Substitutions in a minibinder against small archaeal modifier protein 1

The target is small archaeal modifier protein 1 from Halobacteria: MEWKLFADLAEVAGSRTVRVDVDGDATVGDALDALVGAHPALESRVFGDDGELYDHINVLRNGEAAALGEATAAGDELALFPPVSGG

The starting binder is: SNSYYYNAAYYEKNGYLVPPIIYRKLLEKGLKEKDIDRFFQDSARYNEAERIFYRYFQETGDFEEAVERAVEEVYRIIKAEQ

Computed backbone of the complex, before any changes:
């Protein structure tokens, strides 16, 4: 499955898209962990000090809002939306 | 302006951030996903979409109207680049 990274996230990762390999039982949260594992610079942009996803980060799965506990499939397209960086 | 306050206030009221809402509404208007993706993958364009929403929200005081106007303006920008 593939992550689309928007705005500052693409710049931080150095890539606009990232393919991740996860198990067939993987959740959106597992796919997000795989993304951050491949691109550690994303960690501080996505997770707070407690390891929880920042409230202002949004995930779409195949164009629809997705919770981290939602199941994934191999052909999924995921998109990560950061907050707008200061003007 | 700091559009983070926008996103936080909207999230608190409606549970979503504005950029994903604009993204989804652009899909509904029939733009190709790749053209929307290219727009949102550029930081300057991503920030511009939020600022367009903020401007309309300051003018109207109405969240739904500001979203619709922002979607229409961003739609025109993307179409003009084709």
């Amino acid at each position: 499955m593939e992550w689309k990274l928007f705005a500052d996230l693409a710049e931080v990762a150095g890539s606009r898209t990232v393919r991740v390999d996860v198990d067939g039982d993987a959740t959106v949260g597992d796919a997000l962990d795989a993304l951050v594992g491949a691109h550690p610079a994303l960690e501080s942009r996505v997770f707070g000090d407690d390891g929880e996803l920042y409230d202002h980060i949004n995930v779409l799965r195949n164009g629809e809002a997705a919770a981290l506990g939602e199941a994934t499939a191999a052909g999924d397209e995921l998109a990560l939306f950061p907050p707008v960086s200061g003007g | 302006s700091n559009s983070y306050y926008y996103n936080a206030a909207y999230y608190e009221k409606n549970g979503y951030l504005v950029p994903p809402i604009i993204y989804r509404k652009l899909l509904e208007k029939g733009l190709k996903e790749k053209d929307i993706d290219r727009f949102f993958q550029d930081s300057a364009r991503y920030n511009e979409a939020e600022r367009i929403f903020y401007r309309y929200f300051q003018e109207t005081g109405d969240f739904e109207e500001a979203v619709e106007r922002a979607v229409e303006e961003v739609y025109r920008i993307i179409k003009a680049e084709q």

All structures and outcomes here come from computation, not measurement.

The first candidate, S1D+Q41N, seems to hurt predicted binding. Binder S1, in a loop, only grazes target G87, while Q41 in helix 2 rests against target F6 and R16. The variant cannot be placed reliably. Shorter asparagine may fall short of those neighbours, but either substitution could be responsible.

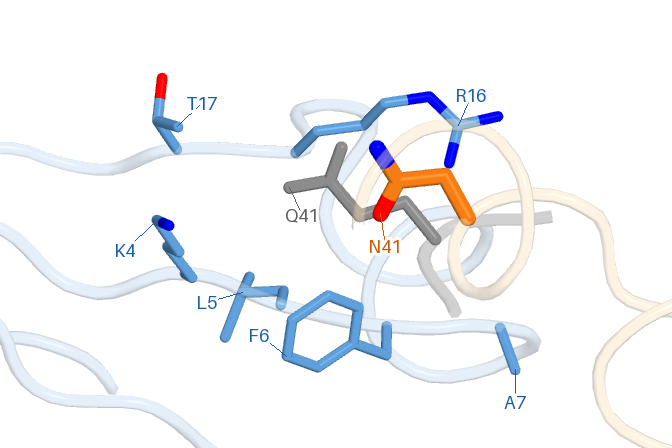
Q41N near target F6 and R16, with the old side chain gray, the new one orange and target residues blue. Only one of the repeated predictions is pictured each time, with dashes for its possible hydrogen bonds; the text counts only contacts that most of the models share.

The Q41E variant brings no predicted gain or loss. Glutamate stays against target F6 and R16 and adds a salt bridge to R16, while binder R24 loses its hydrogen bond to the target G63 backbone. These effects may cancel, and the start remains the running best.

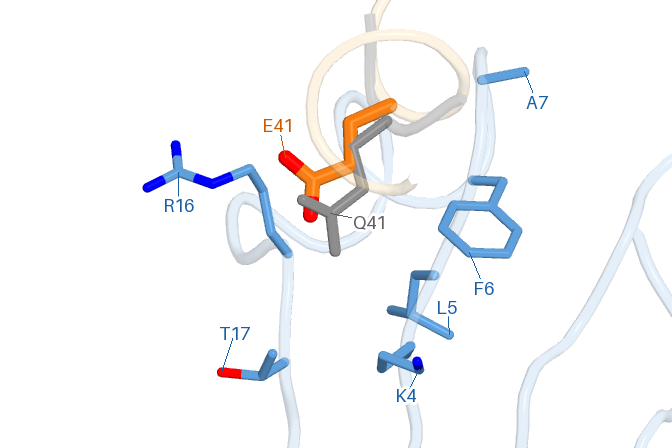
Q41E beside target F6 and R16.

Put simply, Y4H+Y46M makes the modelled binder stick far less tightly. Y4 in helix 1 only brushes the target, but Y46 in helix 3 contacts target F6, A7, F81, P82 and V84 and hydrogen-bonds to the P82 backbone. No dependable pose emerges. Losing that ring and hydroxyl is the likelier cause, though it is not isolated.

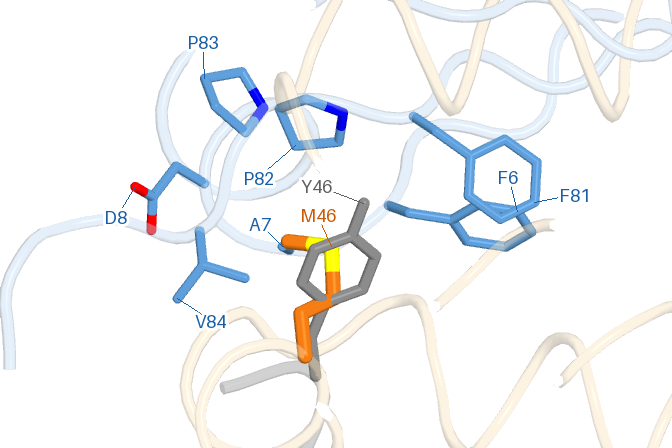
Y46M overlaid on the earlier pose, near target F6, F81 and P82.

The F40D change seems to hurt predicted binding badly, leaving the placement uncertain. F40 in helix 2 lies against target F6 and F81 and forms a main-chain hydrogen bond with target A7. Aspartate presumably puts a poorly solvated charge against this aromatic surface.

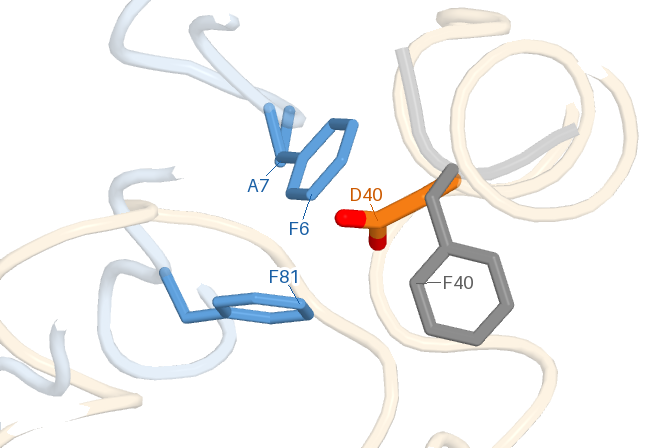
F40D on the earlier pose, with target F6, A7 and F81.

The L17W variant comes out about even in the prediction and is not kept. In helix 1, leucine touches target N58, whereas tryptophan reaches target H56 and P83 and hydrogen-bonds to the H56 backbone. Other contacts appear, but binder F40 parts from target F81, perhaps offsetting them.

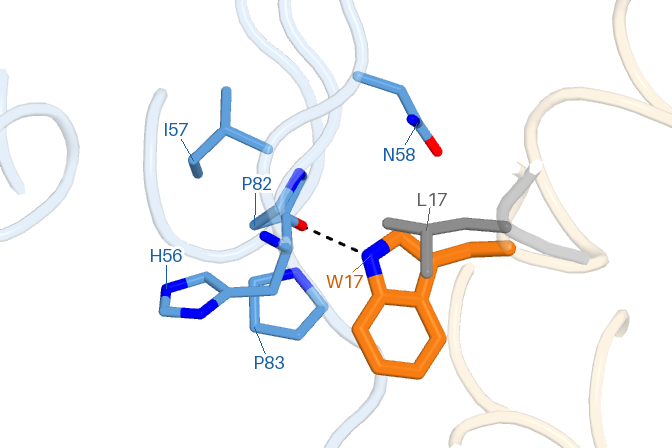
L17W near target H56, N58 and P83.

P20W+Y46L is predicted to make the binder stick much less tightly, with no trustworthy pose. P20 in helix 1 sits against target N58 and F81, where tryptophan may be too bulky. Leucine cannot reproduce the hydrogen bond from binder Y46 to target P82, so both substitutions are suspect.

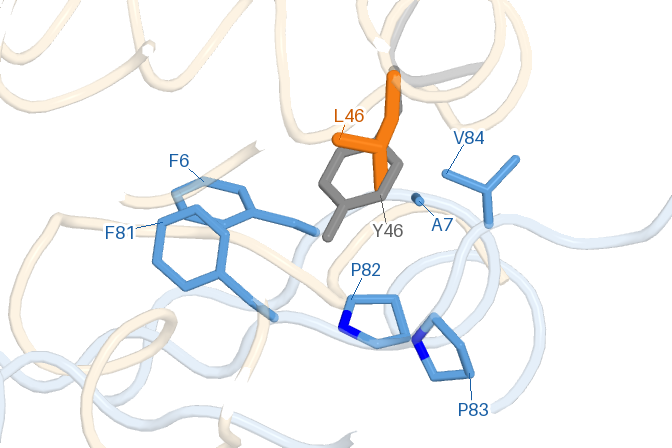
Y46L on the earlier pose, near target F6, F81 and P82.

The S1E+E50L change seems to do nothing for predicted binding and is set aside. Binder E1 finds no lasting partner, and L50 in helix 3 touches target V84 as glutamate does. Leucine should suit valine, but losses elsewhere, including binder Y46 against V84, may mask any benefit.

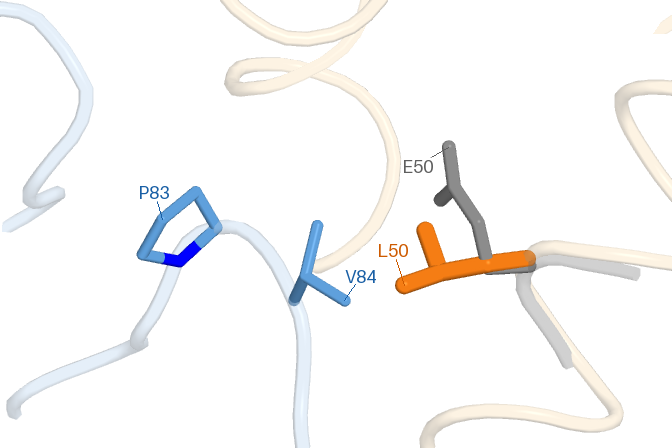
E50L beside target P83 and V84.

The R24K+E50F variant is a keeper, predicted to bind better, and becomes the running best. In helix 1, lysine retains the salt bridge to target E64 but gives up arginine's contacts with target L60 and G63. Binder F50 meets target V84, plausibly a better match than a carboxylate, while Y16 replaces L17 against target N58. Neither substitution can take sole credit.

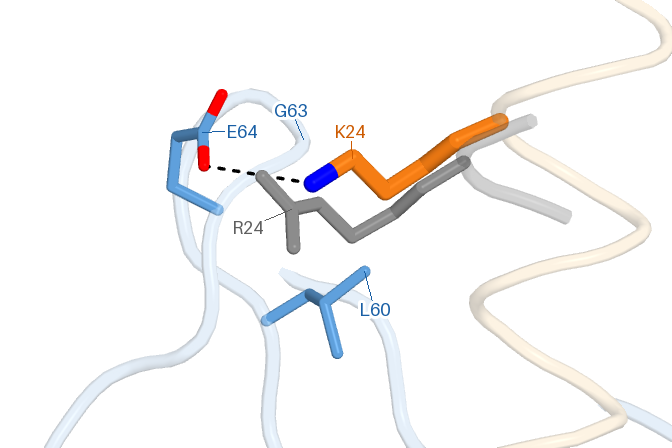
R24K near target L60, G63 and E64.

Put simply, Y23E loosens the predicted grip. Y23 in helix 1 lies against target F6 and F81, whereas glutamate holds no persistent contact and the binder adopts a different pose. The ring probably helps seat this helix on the aromatic patch.

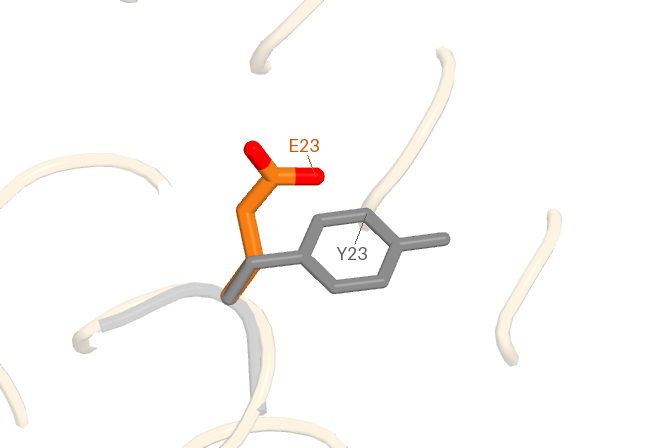
Y23E, with the old binder laid onto the new pose.

The F40K+Y46W change seems to hurt severely, and the computed placement is unreliable. Binder F40 and Y46 both cover target F6 and F81. Lysine would bring charge to that nonpolar surface and tryptophan might crowd it, though their effects cannot be separated.

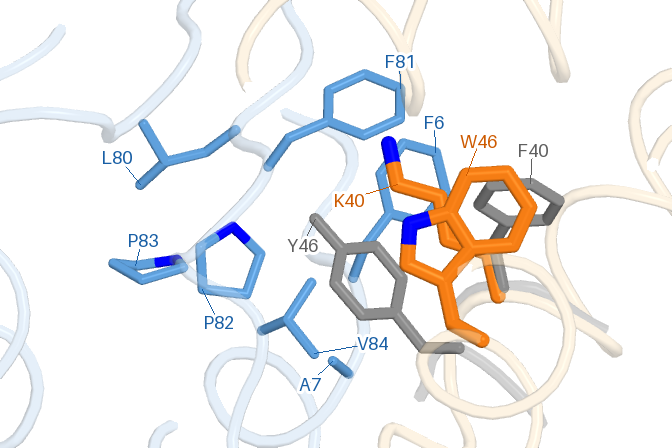
F40K+Y46W on the earlier pose, near target F6, F81 and P82.

The P20N+F40I variant is one to drop, with far weaker predicted binding and no convincing pose. In the running best, P20 fits against target N58, L60 and F81. Asparagine is more polar, and isoleucine lacks the flat ring of binder F40, so shape may matter alongside hydrophobicity.

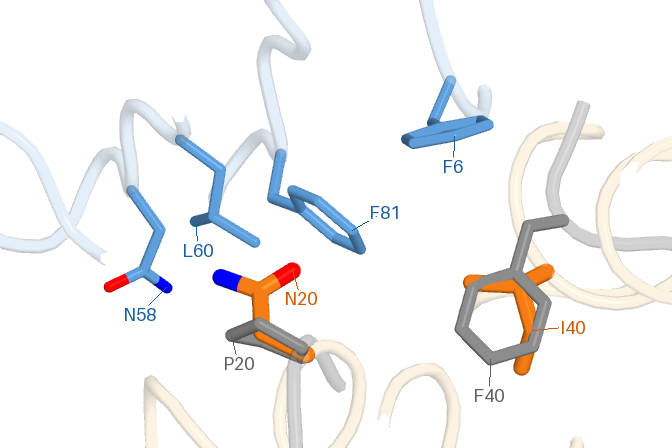
P20N+F40I on the earlier pose, with target F6, N58, L60 and F81.

D37Y+N47Y makes the modelled binder stick less tightly. In helix 2, Y37 gains hydrogen bonds to the backbone of target L5 and R16 but forfeits aspartate's salt bridge to target K4. In helix 3, Y47 trades a bond to target S85 for bonds to D8 and the P83 backbone. The lost charge pair may outweigh these additions.

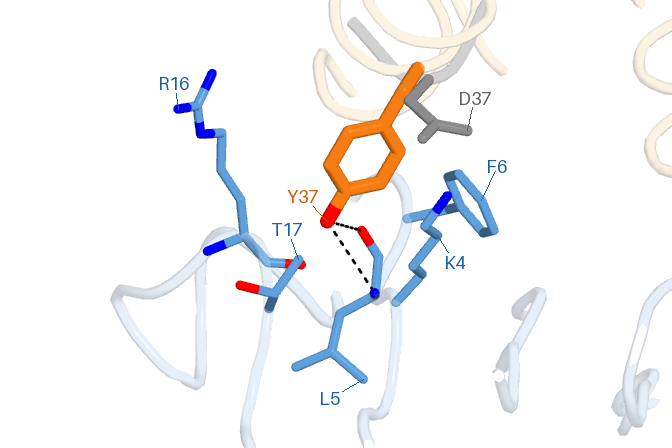
D37Y near target K4, L5, F6 and R16.

The Y16T+F40R change seems to hurt greatly, leaving no credible predicted pose. Y16 in helix 1 leans on target H56 and N58, which threonine may struggle to reach. Arginine again puts charge where binder F40 meets aromatic rings, consistent with the earlier losses there.

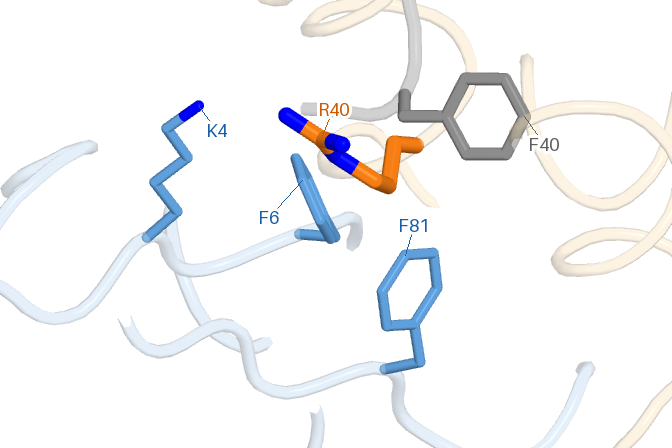
F40R on the earlier pose, near target K4, F6 and F81.

The E33D+D37I variant is another to drop, predicted to bind far worse. E33 and D37 in helix 2 both form salt bridges with target K4, and neither bridge survives. Binder I37 still touches K4, while the shorter D33 remains near target E77, probably leaving repulsion without compensation.

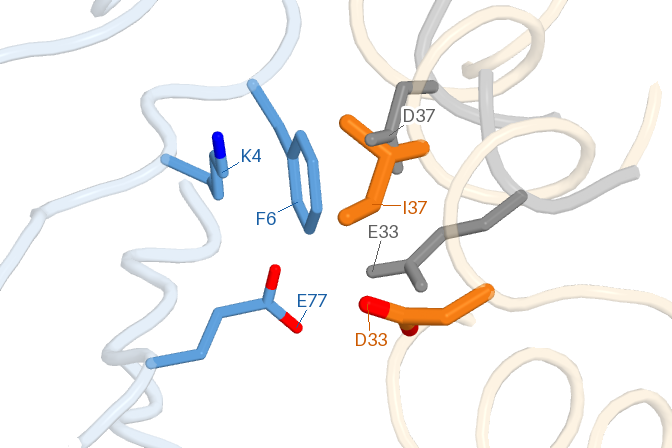
E33D+D37I near target K4, F6 and E77.

Put simply, D37L alone weakens predicted binding sharply. Leucine keeps contact with target K4 and F6 but cannot form the salt bridge, and binder F40 and S43 slip off target F81 and A7, respectively. This argues that position 37 needs its charge.

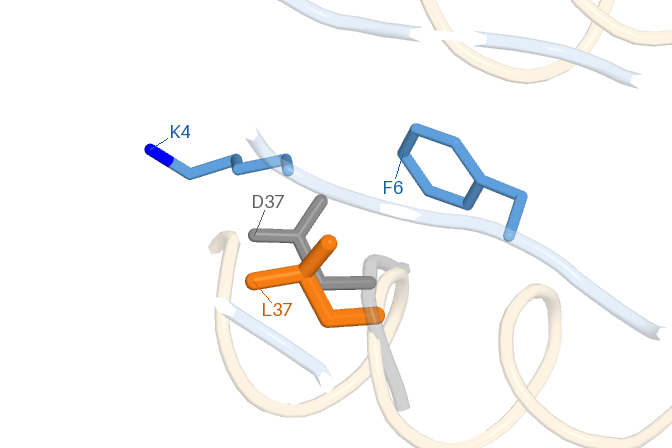
D37L beside target K4 and F6.

The L17K+S43D change seems to hurt heavily, and the model cannot settle on a placement. Binder L17 hardly reaches target N58, but S43 in helix 3 touches target A7 and hydrogen-bonds to target E11 and the D8 backbone. Aspartate beside those acids is the likelier culprit.

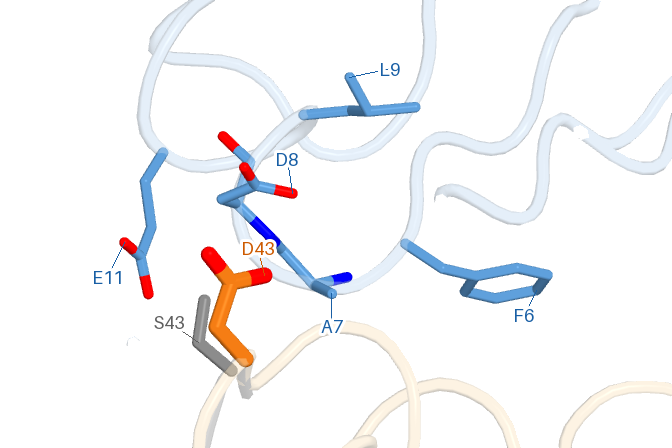
S43D on the earlier pose, near target A7, D8 and E11.

The Q41M variant is a keeper, with better predicted binding, and becomes the running best. Methionine gives up glutamine's hydrogen bond to the target R16 backbone, retains contact with F6 and R16, and adds target K4. A long nonpolar side chain probably suits the ring and the aliphatic stems of those basic residues.

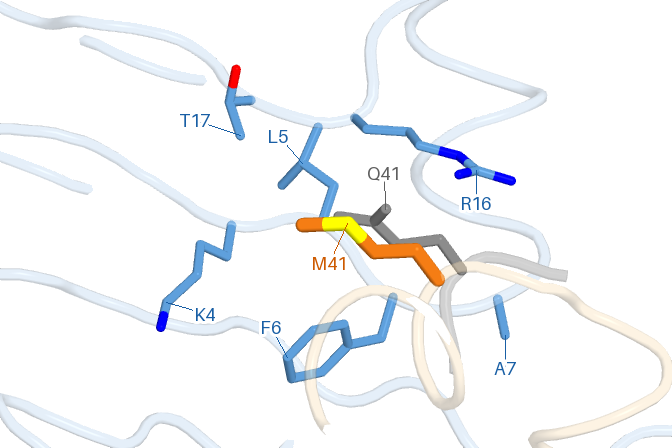
Q41M among target K4, F6 and R16.

N47H makes the modelled binder stick more tightly and is carried forward. Asparagine contacts target V84 and S85, whereas histidine hydrogen-bonds to target D8. Binder S43 also switches from target E11 and the D8 backbone to the D8 side chain, so the gain may come from better engagement of that carboxylate.

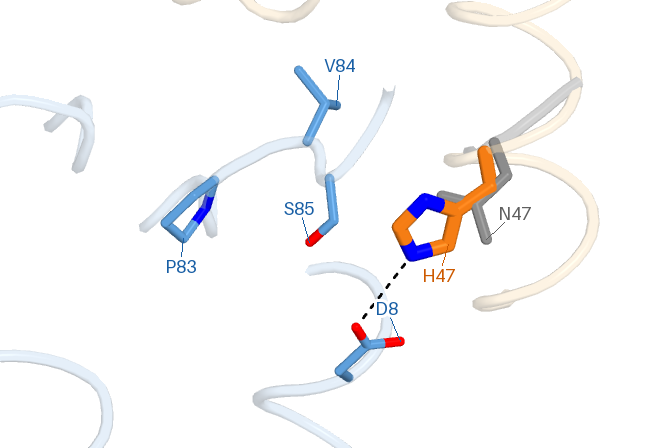
N47H near target D8, V84 and S85.

The Y16T+S43K change seems to hurt predicted binding. Binder K43 gains a salt bridge to target E11 but loses serine's hydrogen bond to target D8, and T16 lets go of target H56 and N58. The new charge pair apparently cannot repay those losses.

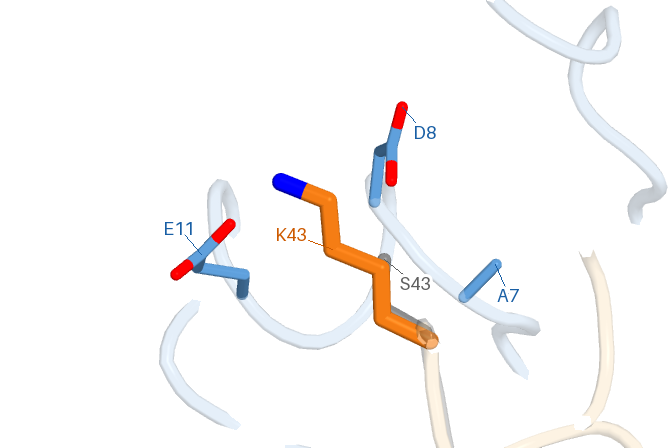
S43K near target A7, D8 and E11.

The overall best carries R24K+Q41M+N47H+E50F, has a confidently modelled interface and is predicted to bind far better than the start: SNSYYYNAAYYEKNGYLVPPIIYKKLLEKGLKEKDIDRFFMDSARYHEAFRIFYRYFQETGDFEEAVERAVEEVYRIIKAEQ

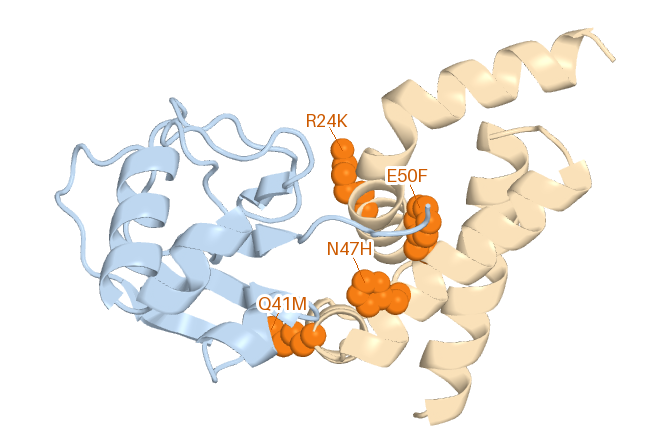
The final complex, with the target pale blue, the binder pale orange and substituted side chains as orange spheres.

The predictions favor a binder that covers target F6 and F81 with aromatic side chains at Y23, F40 and Y46, with compact P20 alongside. Hydrogen bonds from the F40 backbone to target A7 and from Y46 to the target P82 backbone complete this core. Around it, they favor acidic E33 and D37 facing target K4, a basic residue at 24 facing target E64, and methionine at 41 against target K4, F6 and R16. Small, polar S43 and histidine at 47 suit target D8. At the edges, binder Y16 meets target H56 and N58 and binder F50 meets target V84, although neither contribution is isolated.

The predictions disfavor charge on the aromatic patch and loss of the acid at 37. Less certainly, because the evidence comes from paired substitutions, they also disfavor reshaping binder positions 20, 40 or 46, shortening 16 or 33, and placing either charge at 43. Extra peripheral contacts seem worth little when they cost one of the central interactions.